Fitting a nanobody to the helices of FlaF

A helical surface that mixes oily side chains with amides and charges poses a chemical problem: a binder must cover the greasy parts while leaving each polar group either a partner or access to water. Here the surface belongs to the bacterial flagellar biosynthesis regulatory protein FlaF. All structures and outcomes below are computed predictions, and none has been measured.

Target sequence: MPANPLDAYQEVEKATLTGRELEASVLMRAAMRLAELRNNWDAPGRESELDDALRYNQRIWTVFQAELLDEENPLPEEIKRNLISLSAFVDRRTFDVMAFPDADKLDILISINKNIAAGLRGEAA

Starting nanobody: QVQLVETGGGLVQPGGSLRLSCTASGFTFSNSLVTWYRQAPGKQRELVAVINGNDSSTNYTDSVRGRFTISRDNTKNMVYLQMNSLKPEDTAVYYCNVVFGSSWGQGTQVTVSS

Co-folded model of the target and the binder:
Amino acid sequence: MPANPLDAYQEVEKATLTGRELEASVLMRAAMRLAELRNNWDAPGRESELDDALRYNQRIWTVFQAELLDEENPLPEEIKRNLISLSAFVDRRTFDVMAFPDADKLDILISINKNIAAGLRGEAA
Amino acid sequence: QVQLVETGGGLVQPGGSLRLSCTASGFTFSNSLVTWYRQAPGKQRELVAVINGNDSSTNYTDSVRGRFTISRDNTKNMVYLQMNSLKPEDTAVYYCNVVFGSSWGQGTQVTVSS
Repeated sequence: MPANPLDAYQEVEKATLTGRELEASVLMRAAMRLAELRNNWDAPGRESELDDALRYNQRIWTVFQAELLDEENPLPEEIKRNLISLSAFVDRRTFDVMAFPDADKLDILISINKNIAAGLRGEAA
Repeated sequence: QVQLVETGGGLVQPGGSLRLSCTASGFTFSNSLVTWYRQAPGKQRELVAVINGNDSSTNYTDSVRGRFTISRDNTKNMVYLQMNSLKPEDTAVYYCNVVFGSSWGQGTQVTVSS
């Protein structure tokens, strides 16, 4: 019975978990795109493909940052602060790779995305 | 709330070394992403090093790569930051953090001065 307060609470938890799974999925996709470039750094078209992959990751983190600042975001405040601190580094590294491309610089971006995706999915990753 | 405790800071000359330690009560570091950050007075807190919970792979910000080493000892439930070839620009309060598990601690002061 959806009108029961307990049932409504359970539906909100489901929607929240689905949102976290969607966020985790796009973070992993961005990580995989960067990893492909990392592994094929000298391939033709790398400059354009790197720019696209970095901008894709940047858009994901920009939306994520906005959600972290939203008072209605149900994540604990301490976790929000931790993620905002990490997002500042992601922003700086992204601009640095755009200006001074280097395959090694991608490693920490890939690692961050994978670990945050795992954290959003709980301990399953 | 889990609180992390950072130790090992101090005053050191340029070119010197320090080893920072990160411990926690009520929290186990195994399988967690653990990060070291630093913050100089009046500046943003910046990421320095990360150790991946899945495979213990490590990554570093460019300014410390080759000089700093993050490591984890799961038998002691400890994470370390070995800092070599220290420079005045490394002067900061250093913090360890677990994104999904901890508050920020008091940090440990590292001062590199000639």

Numbering is sequential along each chain. Every edit is to the nanobody, and each trial is compared with the parent, the best design so far. The first parent has no reliable predicted pose, so its contacts are unknown.

Trial 1. Problem: What happens when Asn97Trp/Val99Ile adds hydrophobic bulk to CDR3?

Solution: The pair brings a predicted loss. The pose remains uncertain, and neither edit can be blamed alone.

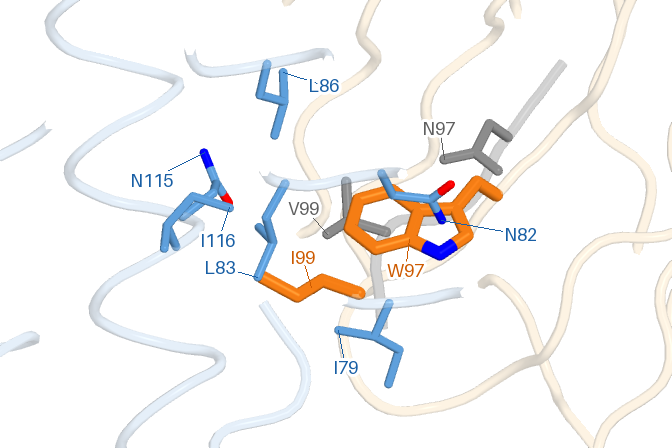
Asn97Trp/Val99Ile is shown near target Asn82, Leu86 and Ile116, with old side chains gray, new ones orange and target residues blue. Dashes in these pictures mark polar contacts in a single prediction; the text follows the consensus of the predictions, so the two can differ.

Trial 2. Problem: How does Asn59Lys fare, replacing a CDR2 amide with a long, positive side chain?

Solution: It comes out behind in the prediction, with no dependable pose to explain why.

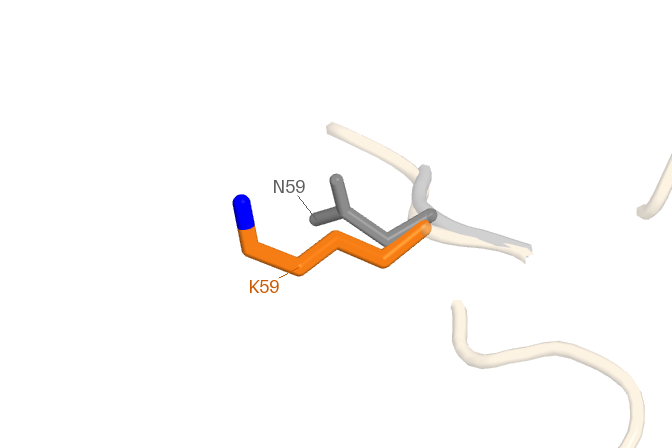
Asn59Lys is shown with no target residue close enough to draw.

Trial 3. Problem: Does a polar ring suit CDR2, as in Asn52His?

Solution: The edit is predicted to impair binding. The nanobody still has no settled placement.

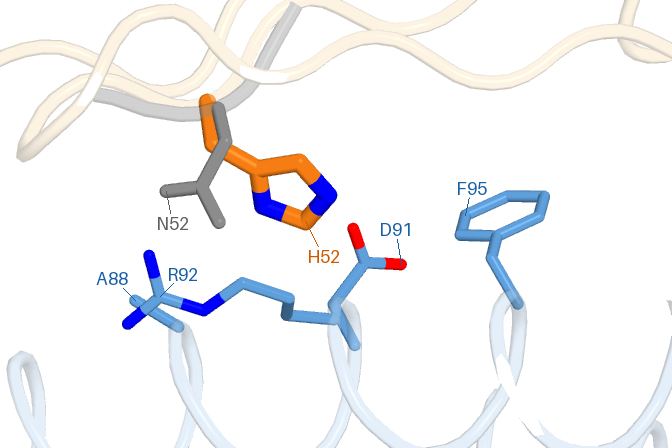
Asn52His is shown near target Asp91, Arg92 and Phe95.

Trial 4. Problem: What if Ser102Leu swaps a CDR3 hydroxyl for a greasy branch?

Solution: Predicted affinity decreases, and no trustworthy contacts emerge.

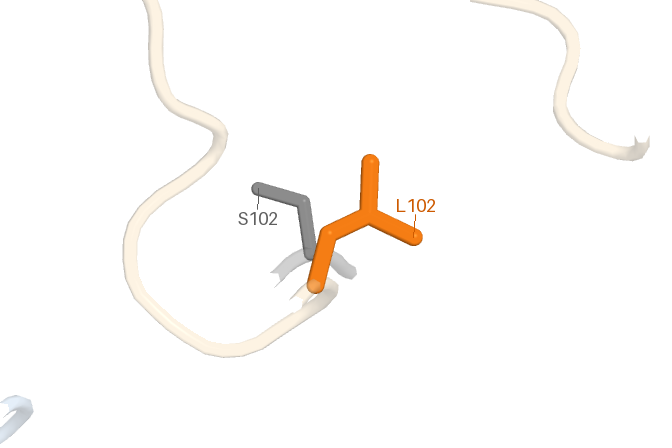
Ser102Leu is shown without nearby target residues.

Trial 5. Problem: Leu33Ile moves a CDR1 side chain's branch closer to the backbone. Does that shape matter?

Solution: Isoleucine is inferior by the score. With both poses uncertain, the cause is unclear.

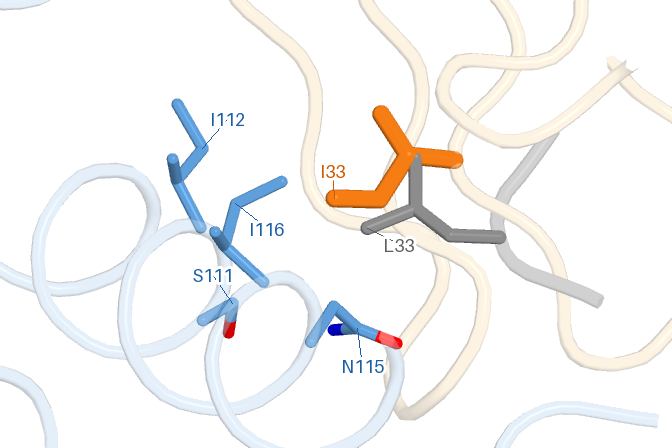
Leu33Ile is shown near target Ile112, Asn115 and Ile116.

Trial 6. Problem: What comes of trimming both CDR2 and CDR3 with Asn54Ser/Val99Gly?

Solution: The result is a predicted loss. The placement stays unresolved, and the two effects cannot be separated.

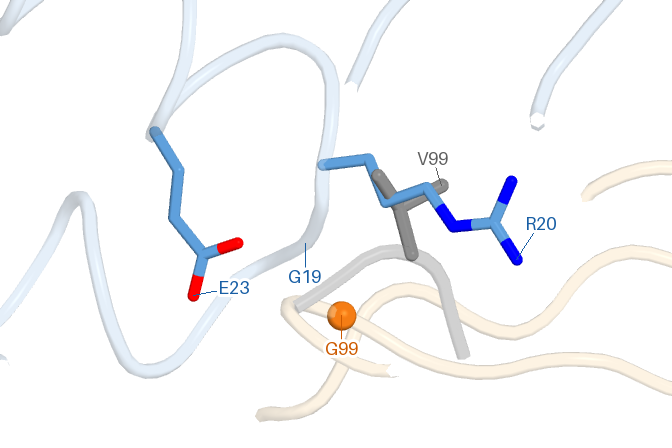
Val99Gly is shown near target Gly19, Arg20 and Glu23.

Trial 7. Problem: Ser102Tyr puts the CDR3 hydroxyl on an aromatic ring. How does it compare?

Solution: It falls behind in the prediction, again without an interface reliable enough to interpret.

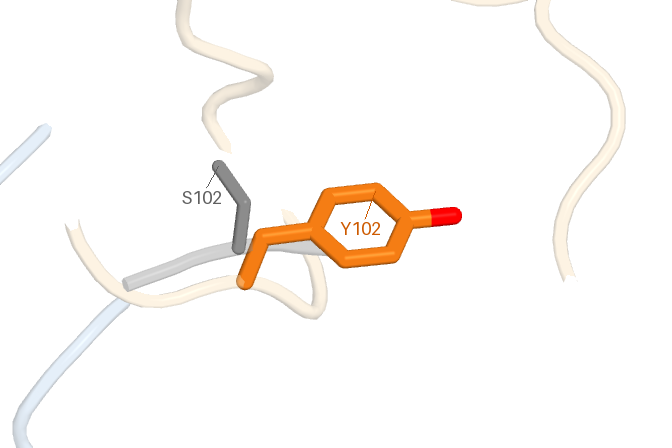
Ser102Tyr is shown with no target residue in drawing range.

Trial 8. Problem: Asn59Arg gives CDR2 a charged group rich in hydrogen-bond donors. What follows?

Solution: Predicted affinity decreases, as with lysine, and the pose remains in doubt.

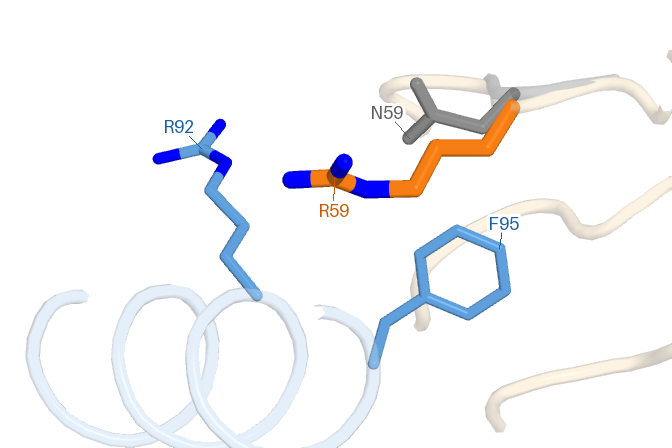
Asn59Arg is shown near target Arg92 and Phe95.

Trial 9. Problem: What if Asn59Gly removes that CDR2 side chain altogether?

Solution: There is a large predicted gain, and this becomes the parent. A credible pose appears, with Gly59 just brushing target Phe89, Arg93 and Ile108. Such light contact suggests that glycine helps by making room or freeing the backbone. Lysine and arginine may have crowded this spot and been repelled by target Arg93.

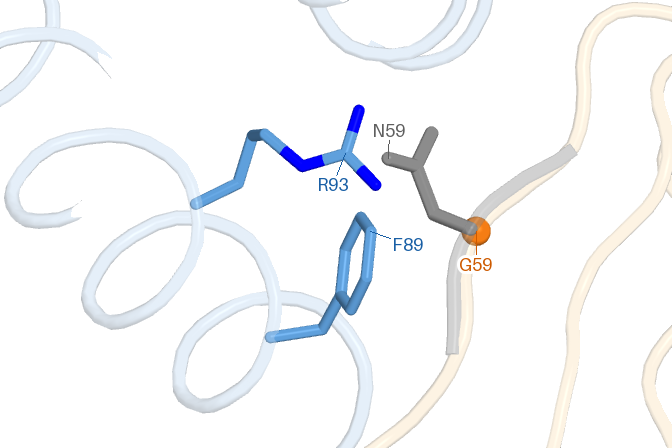
Asn59Gly is shown beside target Phe89 and Arg93.

Trial 10. Problem: Val50 in CDR2 rests against target Phe89 and Ile108. How does the larger hydrophobe of Val50Trp fare?

Solution: It is far inferior by the score. The reliable pose disappears, probably because the indole cannot fit where valine sits.

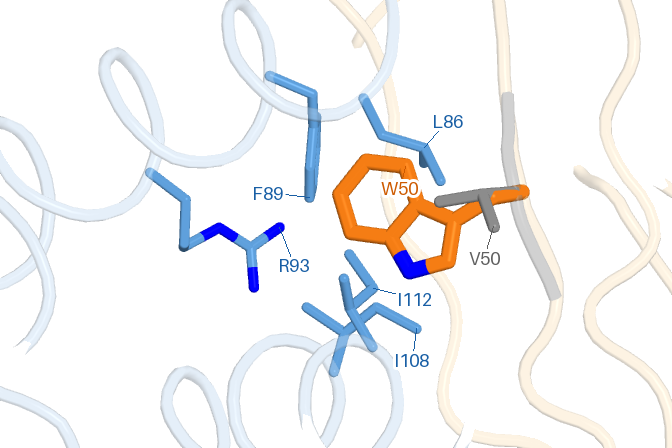
Val50Trp is overlaid on the parent's pose near target Leu86, Phe89 and Ile108.

Trial 11. Problem: Asn52 in CDR2 hydrogen-bonds to target Ser111 and Asn115 and packs against that serine. What does shortening it with Asn52Ser do?

Solution: Predicted affinity increases, and the edit is carried forward. Ser52 loses those bonds and only grazes target Ile108 and Ser111. The contacts do not explain the gain, though a preference for small residues would also fit the earlier histidine result.

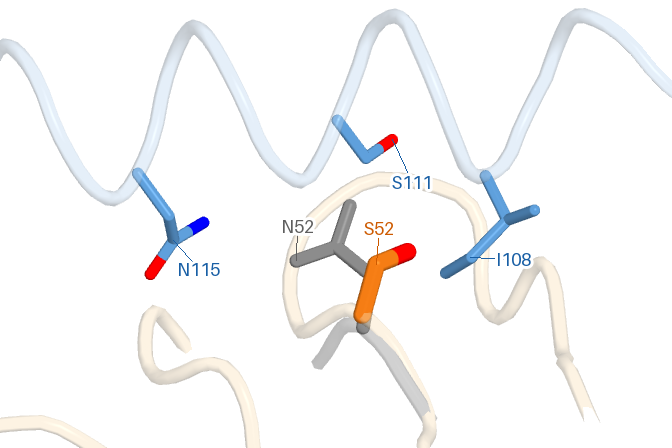
Asn52Ser is shown beside target Ile108, Ser111 and Asn115.

Trial 12. Problem: Gly59 in CDR2 skims target Phe89, Arg93 and Ile108. Val99 in CDR3 packs against target Leu83, Leu86 and Ile116, its backbone hydrogen-bonding to target Asn82. What does Gly59Met/Val99His do?

Solution: The pair causes a large predicted loss, and the pose becomes uncertain. Methionine may refill needed space, or histidine may suit the oily patch poorly; either or both could be responsible.

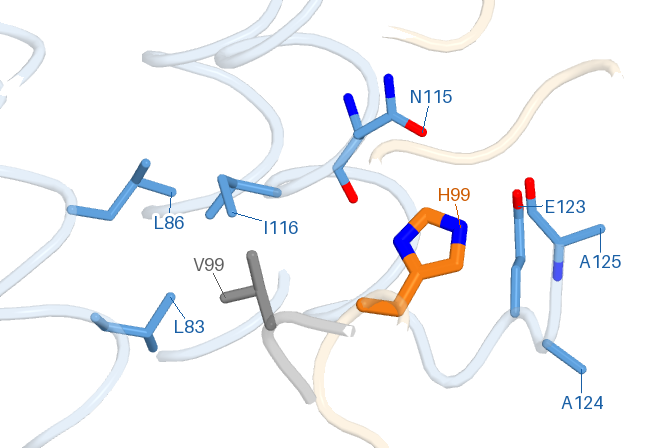
Val99His is shown near target Leu83, Leu86 and Ile116.

Trial 13. Problem: Asn31 in CDR1 lightly touches target Asn115. Does Asn31Ser make a difference?

Solution: The prediction is essentially unchanged, so the parent stays. Serine keeps the same faint contact, suggesting that the amide contributes little.

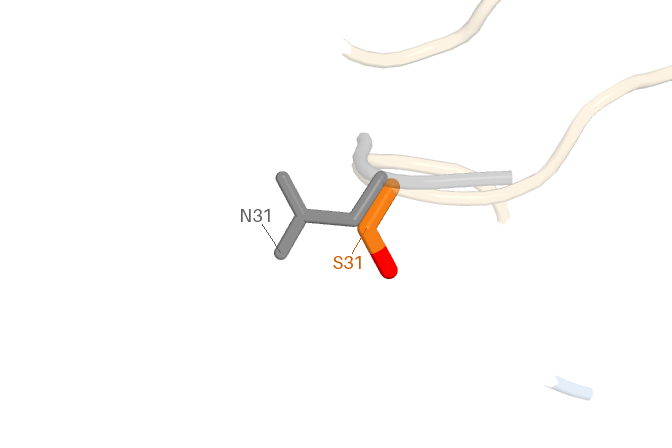
Asn31Ser is shown without nearby target residues.

Trial 14. Problem: What about extending that same amide, next to target Asn115, with Asn31Gln?

Solution: It comes out about level in the prediction and is not kept. Glutamine brushes target Asn115 and Ala125, contacts probably too marginal to matter.

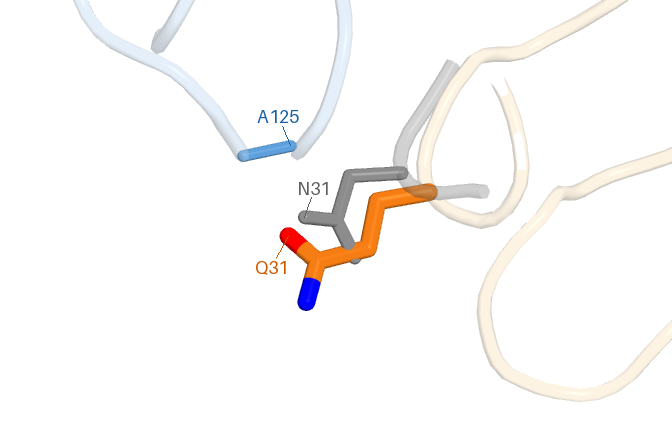
Asn31Gln is shown near target Ala125.

Trial 15. Problem: Ser102 in CDR3 grazes target Glu78 and Ile79. How does the rigid ring of Ser102Pro fare?

Solution: It is predicted to impair binding. Pro102 makes no steady target contact. Nanobody Trp104 gains a hydrogen bond to target Asn82, but nanobody Arg45 loses its salt bridge with target Glu78, and nanobody Val99 its packing against target Leu86. Proline probably reshapes the loop and disturbs neighbouring contacts.

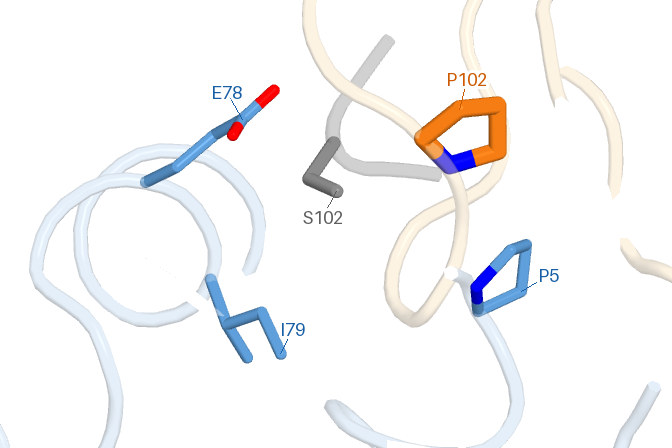
Ser102Pro is shown near target Pro5, Glu78 and Ile79.

Trial 16. Problem: Gly53 in CDR2 has no steady target contact, while the backbone of Gly101 in CDR3 hydrogen-bonds to target Asn82. What happens with Gly53Pro/Gly101Asn?

Solution: The pair comes out ahead in the prediction and becomes the parent. Pro53 lightly meets target Ser111 and Asn115, and Asn101 retains the backbone bond. Replacing flexible glycines may steady the loops, but neither edit can be credited alone.

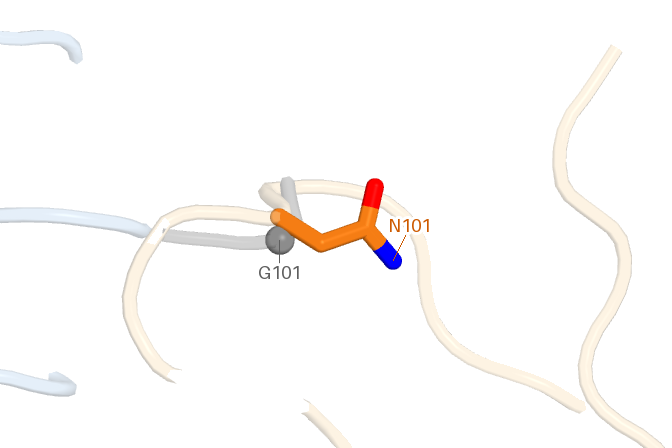
Gly101Asn is shown with no target residue close enough to draw.

Trial 17. Problem: Ser57 in CDR2 lies against target Asp107 and Ile108. What does removing its hydroxyl with Ser57Ala do?

Solution: Predicted affinity holds about steady, and the parent is retained. Alanine packs against the same residues, so the hydroxyl appears dispensable.

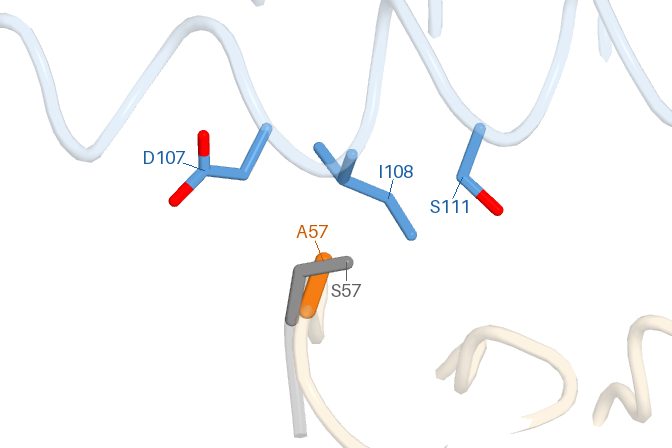
Ser57Ala is shown beside target Asp107, Ile108 and Ser111.

The best design comes from trial 16 and carries Asn52Ser/Gly53Pro/Asn59Gly/Gly101Asn. It is far superior to the start by the score, and its interface is predicted with confidence.

Final nanobody: QVQLVETGGGLVQPGGSLRLSCTASGFTFSNSLVTWYRQAPGKQRELVAVISPNDSSTGYTDSVRGRFTISRDNTKNMVYLQMNSLKPEDTAVYYCNVVFNSSWGQGTQVTVSS

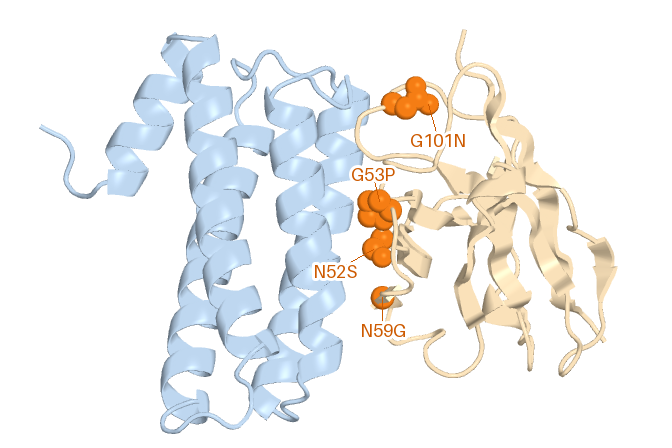
The final complex shows the target in pale blue, the nanobody in pale orange and the changed side chains as orange spheres.

The predictions favor a hydrophobic core fitted closely to the target's helices. Nanobody Phe100 covers target Ile79, Leu83, Ile116, Gly119 and Leu120, with nanobody Val99 alongside on target Leu83 and Ile116. Nanobody Leu33 meets target Ile112 and Asn115, framework Leu47 meets target Ser85, Leu86 and Phe89, and nanobody Val50 meets target Phe89 and Ile108.

Polar partners complete the modelled interface. The backbones of nanobody Val99 and Asn101 hydrogen-bond to target Asn82. Target Glu78 takes a salt bridge from framework Arg45, a hydrogen bond from framework Trp104 and packing from nanobody Ser102. Arg45, Leu47, Phe100 and Trp104 were never edited, so their importance rests on the model's contacts alone.

In CDR2, the predictions favor small residues: glycine at 59, serine at 52, and serine or alanine at 57. They favor Pro53 and Asn101 as a pair, and are indifferent among the polar residues tried at nanobody position 31. They argue against tryptophan at 50, long positive side chains at 59 and proline at 102. Evidence against isoleucine at 33, histidine at 52, and leucine or tyrosine at 102 is harder to interpret, because it comes from designs without a reliable pose.